# A nanobody against ribonuclease P protein component from Cytophagales

Target sequence: MSQTFKKYERLCHKKVIESLFDRGNPLNKSFAVYPIRVIYQKTEKEQLAPKVLFSVSKRSFKKAVDRNLLKRRLREAYRLHKSLVSNPQLNIVFLYTPRVETSYQEIEKAMVSILQRIQ

Starting nanobody, numbered sequentially along the chain: QVQLVESGGGLVQAGGSLRLSCAASGFTSDFFVMAWYRQAPGKQRELVAAIILGDDPIYADFVKGRFTISRGNAKNTVYLQMNSLSVEDTAVYYCATIAFDGGDSFKHYWGQGTQVTVSS

In silico complex, binder last:
């Protein structure tokens, strides 16, 4: 099991959470494109690329294998289309909202739409 | 309207344990994170632990496996189990969440805090 992958993921999630709880930042924004809700904010801290977090609810999907499949689909859709986001000074949370599985094609279509809107 | 109420703080000897609780009311289906923060005298408020929509918990590095965040059987309760406490854990502990207002924005909610004091 790669230590580098686990460490990187943990650092990303912590920093994203901390930025979202910054009380003085009214720039936090949210919208939904089924099956994804996005939460994002601009950050003044210098970074080379957006920091991103992908979340699938345990209340909606009790089996870890199901949550990991959906997270992987979200990550892959983002990876393939992240160049649509030109501003690296963003912290972004992608939430999978339905209680049923959706196809990769539906997730990818929503991701592209989301990334085109948050530029 | 969302309210967060912490409980379970108090005085404990070093090496001891406490279990903090956060009861949330007025919760909608749009909350996505529950977090514990702490603030020691003269220091900035800092993240202790968080749960995001049922994802695996996230902990600050200083936790070092001593604390566990979990959701209760009650729909709107979150716990922080704190073991192996040291004097450096003395702080006011806050429960926090973010809830959506139905538009392009969301609001932060914080509880009043509960004091944890660790004596040697």
């Amino acid at each position: 099991m790669s230590q580098t992958f686990k460490k990187y993921e943990r650092l990303c999630h912590k920093k994203v959470i901390e930025s979202l709880f910054d009380r003085g930042n009214p720039l936090n924004k949210s919208f939904a494109v089924y099956p994804i809700r996005v939460i994002y904010q601009k950050t003044e801290k210098e970074q080379l690329a957006p920091k991103v977090l992908f979340s699938v609810s345990k209340r909606s999907f009790k089996k870890a294998v199901d949550r990991n499949l959906l997270k992987r689909r979200l990550r892959e859709a983002y990876r393939l289309h992240k160049s649509l986001v030109s501003n690296p000074q963003l912290n972004i949370v992608f939430l999978y909202t339905p209680r049923v599985e959706t196809s990769y094609q539906e997730i990818e279509k929503a991701m592209v739409s989301i990334l085109q809107r948050i530029q | 309207q969302v309210q967060l109420v912490e409980s379970g703080g108090g005085l404990v000897q070093a090496g001891g344990s406490l279990r903090l609780s956060c009861a949330a009311s007025g919760f909608t289906s749009d909350f996505f994170v529950m977090a514990w923060y702490r603030q020691a005298p003269g220091k900035q408020r800092e993240l202790v632990a968080a749960i995001i929509l049922g994802d695996d918990p996230i902990y600050a590095d200083f936790v070092k496996g001593r604390f566990t965040i979990s959701r209760g059987n009650a729909k709107n309760t979150v716990y922080l189990q704190m073991n192996s406490l040291s004097v450096e854990d003395t702080a006011v502990y806050y429960c926090a969440t973010i809830a959506f207002d139905g538009g392009d924005s969301f609001k932060h909610y914080w509880g009043q805090g509960t004091q944890v004091t660790v004596s040697s």

All structures and binding outcomes here are computed predictions, not measurements.

## The surface around target F21 and the CDR2 turn

The first variant carried V33->I in the binder's CDR1, where valine rested against target F21. Predicted binding was unchanged, and the starting design was retained. Isoleucine also reached target I17, but the added contact brought no evident benefit.

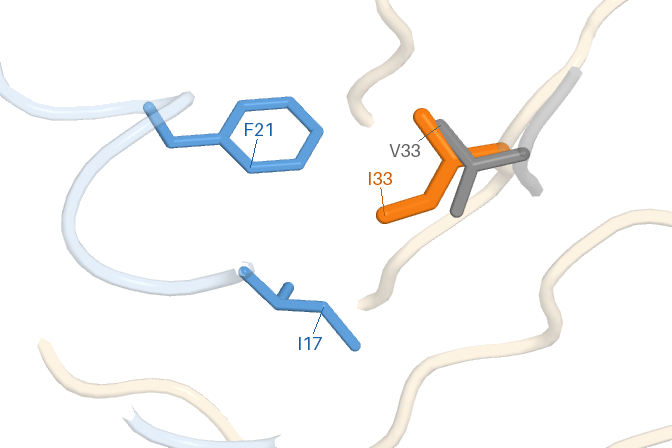
Binder V33->I beside target I17 and F21, with the old side chain gray, the new one orange and target residues blue. Only one of the repeated predictions is pictured each time, with dashes for its possible hydrogen bonds; the text counts only contacts that most of the models share.

The binder next received G54->E + I98->L. G54 in CDR2 had only grazed the target, while I98 in CDR3 lay against target L20 and F21. Predicted affinity increased, making this the best design so far. L98 kept the same partners, whereas E54 met target K58 and R59, forming a salt bridge with R59 and a hydrogen bond to its backbone. An acid plausibly suited this basic loop, although neither mutation was tested alone.

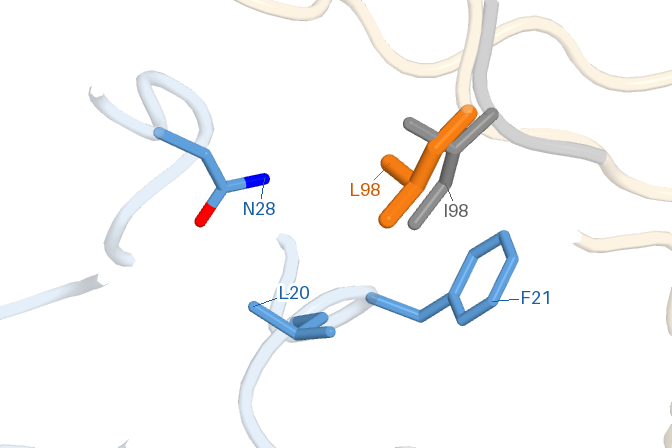
Binder I98->L with target L20, F21 and N28.

F32->W + E54->Q enlarged a binder ring that touched target I39 and L95 and neutralized the glutamate paired with target R59. The variant ranked worse and was dropped. W32 kept the old ring's contacts, but Q54 lost both the salt bridge and the hydrogen bond. The missing charge was a likely cause, though the tryptophan may have contributed.

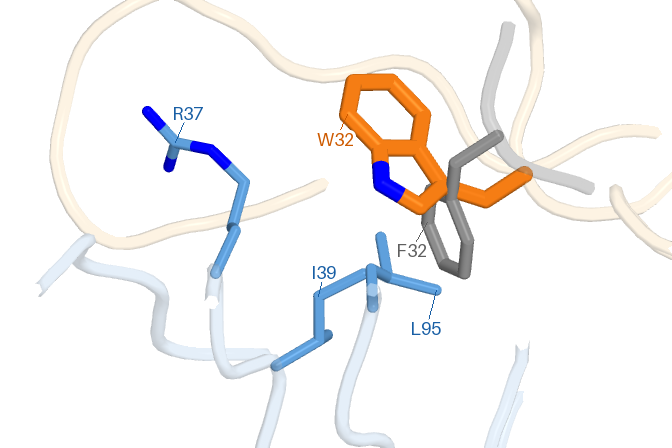
Binder F32->W with target R37, I39 and L95.

In CDR3, T97->Y replaced a threonine that hardly reached target F21. Predicted binding was reduced, so T97 stayed. Tyrosine engaged F21 no better, while binder I52 lost its contacts with target L53 and S55. The bulky ring may have disturbed the interface indirectly.

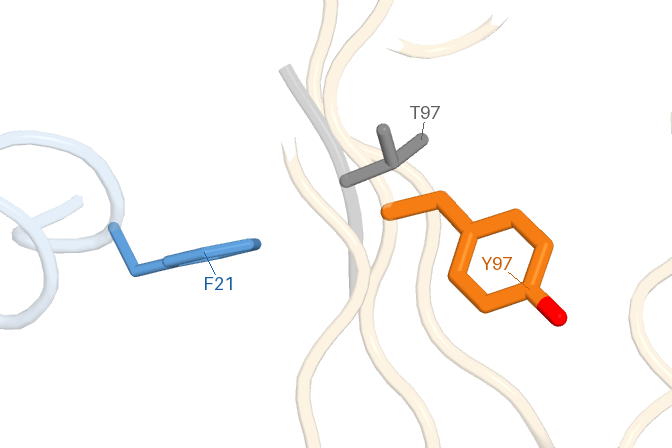
Binder T97->Y with target F21.

L98->F put an aromatic ring where the binder's leucine met target L20 and F21. Predicted affinity decreased, and leucine was kept. F98 touched the same residues, but the nanobody shifted, separating binder A35 from target F21 and binder L47 from target E18. A site that accepted isoleucine and leucine was apparently too tight for phenylalanine.

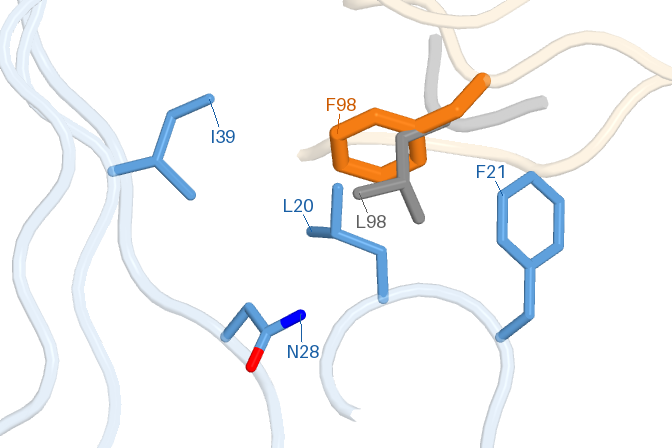
Binder L98->F with target L20, F21, N28 and I39.

## CDR2 beside target S57 and K58

L53->I altered a binder leucine that lay against target S57 and L95 and made backbone hydrogen bonds with S57 and K58. This ranked worse than the best design so far and was set aside. Isoleucine still touched S57 but lost L95 and the hydrogen bonds. Branching nearer the backbone probably fitted less well, despite the similar size and hydrophobicity.

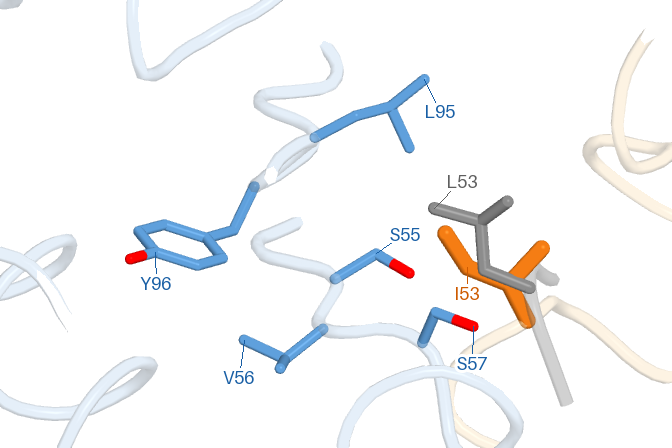
Binder L53->I with target S55, V56, S57, L95 and Y96.

A50->L + L53->G added bulk at binder A50, which just brushed target I17, and removed the side chain facing target S57 and L95. Predicted binding was sharply reduced, and neither mutation was kept. The nanobody could not be placed reliably on the target, leaving no contacts to interpret. Crowding at position 50 and a looser loop at 53 were both possible causes.

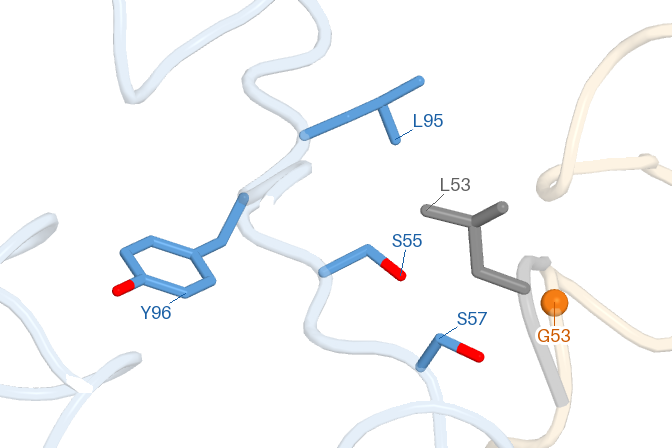
Binder L53->G with target S55, S57, L95 and Y96.

L53->P exchanged the same binder leucine, with its hold on target S57, K58 and L95, for proline. Predicted affinity fell, and leucine again remained. Proline made only glancing contact with S57 and K58. Its ring restricts the backbone, removes the amide hydrogen and has less reach than leucine, any of which could have mattered.

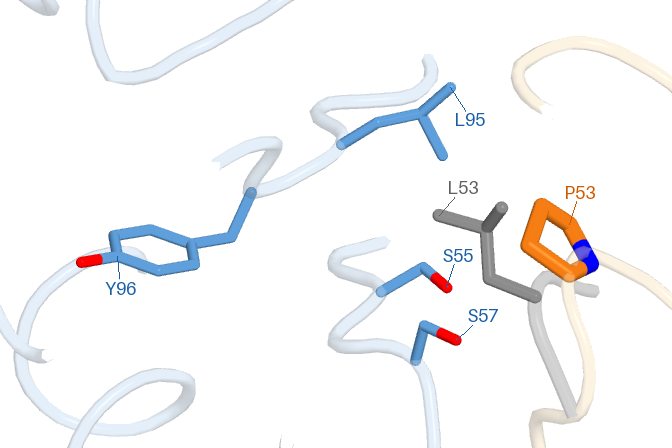
Binder L53->P with target S55, S57, L95 and Y96.

## The CDR3 flank and CDR2 near target S55

H108->D changed a CDR3 histidine that touched target F21 and P26 and hydrogen-bonded to the backbone of target L20. The ranking was about the same, so the mutation was not adopted. Aspartate kept the F21 contact and formed a salt bridge with target R23, perhaps just offsetting what was lost.

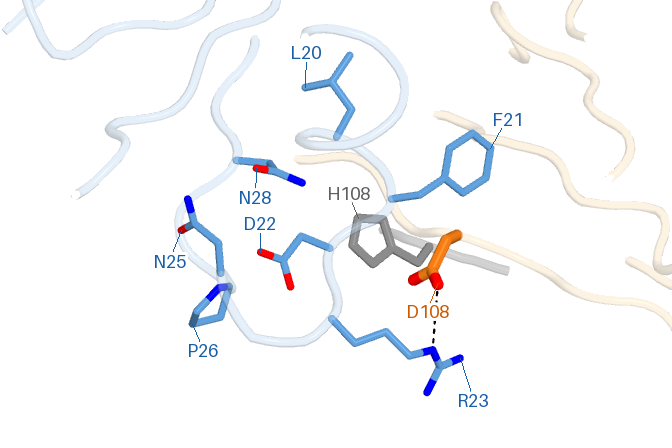
Binder H108->D with target L20, F21, R23 and P26.

In CDR2, D55->T replaced the aspartate that formed a salt bridge with target K71. The variant was discarded because predicted binding was reduced. Threonine touched target R67 instead, and binder I52 and L53 lost backbone hydrogen bonds to target S55 and S57, respectively. Aspartate may have helped seat the whole loop against this basic surface.

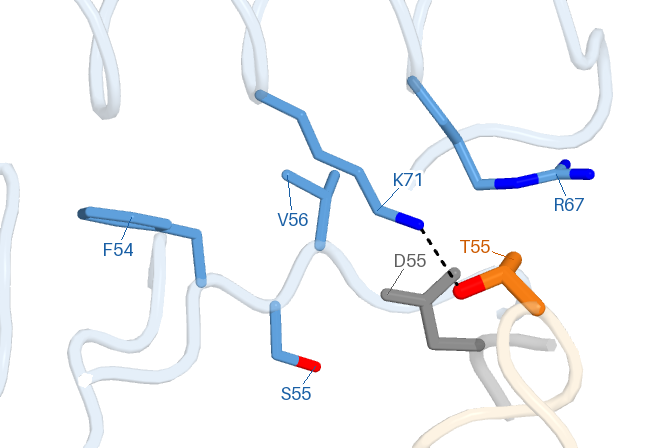
Binder D55->T with target S55, R67 and K71.

D104->E lengthened a CDR3 residue whose backbone hydrogen-bonded to that of target S30. Predicted affinity held steady, and D104 remained. Glutamate preserved the backbone bond and added a salt bridge with target R117. That pairing may have gained too little to repay the cost of displacing water and ordering a flexible side chain.

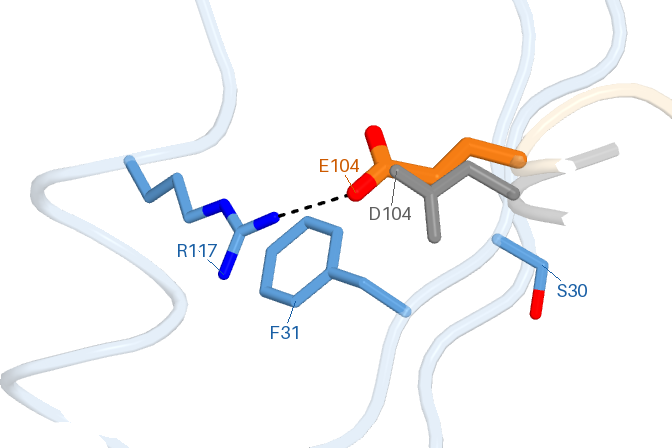
Binder D104->E with target S30, F31 and R117.

I52->W + F100->N changed CDR2 and CDR3 together. Binder I52 had nestled against target I17, L53 and S55, while binder F100 only skimmed target R37. The pair ranked worse and was not carried forward. W52 contacted target V16 and I17 but not L53 or S55, and N100 found no stable partner. Target K71 also switched its salt bridge from binder D55 to E54. The large indole may have displaced CDR2, but its effect could not be separated from that of N100.

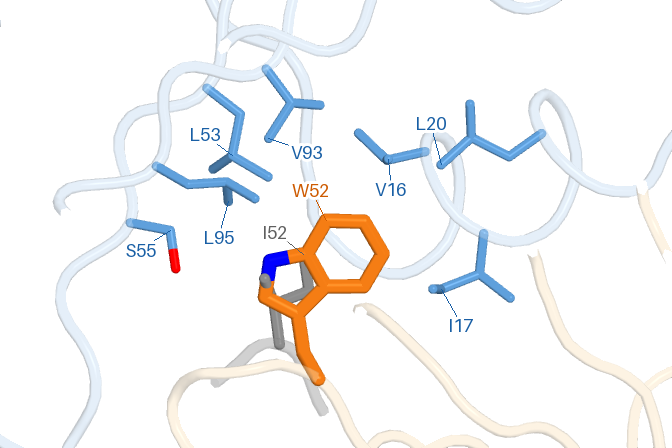
Binder I52->W with target V16, I17, L53 and S55.

I52->L made a subtler change to the binder residue facing target I17, L53 and S55. Predicted binding was unchanged, leaving isoleucine in place. Leucine lost S55 but retained target I17 and L53, suggesting that these hydrophobic contacts mattered more than the exact branching.

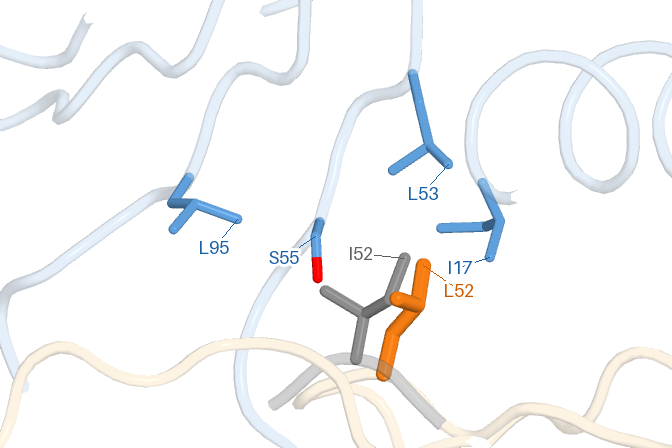
Binder I52->L with target I17, L53, S55 and L95.

## The target helices bearing F21 and K71

H108->A trimmed the binder histidine that contacted target L20, F21 and P26. Predicted affinity increased, and this became the best design so far. Alanine touched only F21, so the contacts did not explain the gain. Since aspartate had made no difference here, a small nonpolar group may have sat more comfortably beside F21 than either polar side chain.

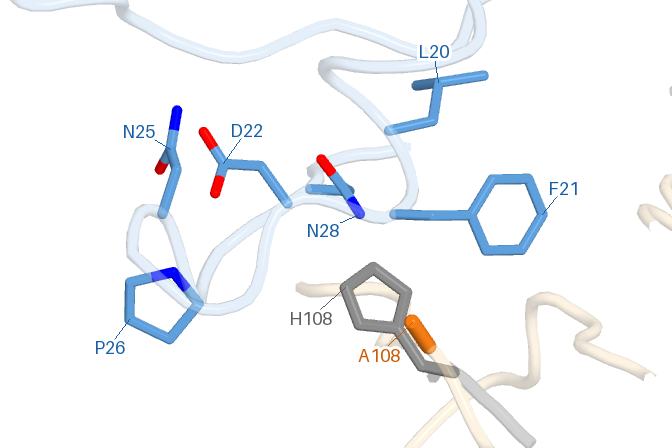
Binder H108->A with target L20, F21 and P26.

D55->G removed a binder side chain that now hydrogen-bonded to target S55 and the V56 backbone, besides pairing with target K71. Predicted binding was reduced, and aspartate was retained. Glycine scarcely met the target. Together with the threonine result, this suggested that the carboxylate helped position CDR2.

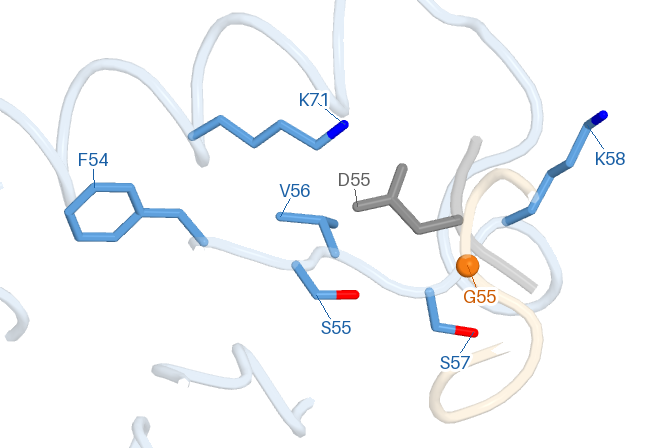
Binder D55->G with target S55, V56 and K71.

V33->I was tried again, now in the binder carrying E54, L98 and A108, where valine still touched target F21. This time predicted binding improved, and the mutation was kept. Isoleucine spanned target I17, F21 and I39, the last of which it had not reached before. The intervening mutations may have positioned it to fill this hydrophobic patch more fully.

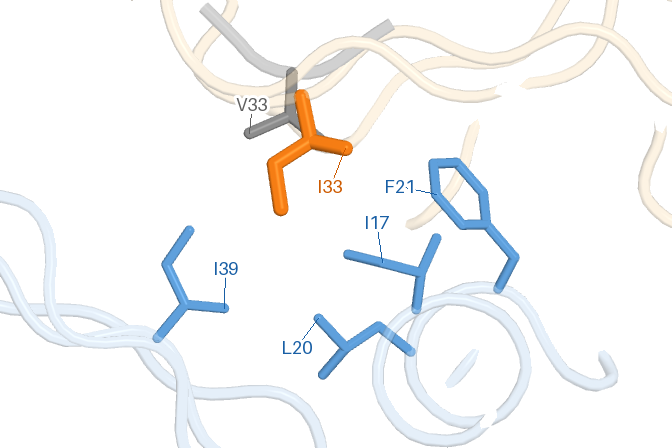
Binder V33->I with target I17, L20, F21 and I39.

## The interface as a whole

The best design overall carried V33->I + G54->E + I98->L + H108->A. It ranked far better than the start, and its interface was predicted with moderate confidence.

Final nanobody: QVQLVESGGGLVQAGGSLRLSCAASGFTSDFFIMAWYRQAPGKQRELVAAIILEDDPIYADFVKGRFTISRGNAKNTVYLQMNSLSVEDTAVYYCATLAFDGGDSFKAYWGQGTQVTVSS

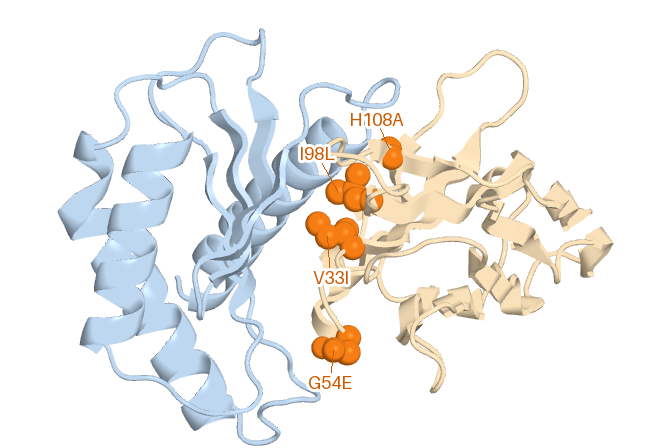
The final complex, with the target pale blue, the binder pale orange and side chains that differ from the start as orange spheres.

The predictions favored a close hydrophobic fit around target F21, supplied by binder I33, A35, Y37, A96, L98, A108 and W110. Position 98 preferred a medium aliphatic side chain and 108 preferred alanine, while isoleucine at 33 helped only after other changes.

In the binder's CDR2, they favored isoleucine or leucine at 52 against target I17 and L53, leucine at 53 against target S57 and L95, and acids at 54 and 55 near target K58 and R59. Neither acid retained its salt bridge in the final model, so general charge complementarity may have mattered more than a particular pairing.

The changes to avoid in the binder were aromatic bulk at 97 or 98, and possibly at 52, and replacement of L53 or D55. New salt bridges from CDR3 to target R23 or R117 brought no predicted gain.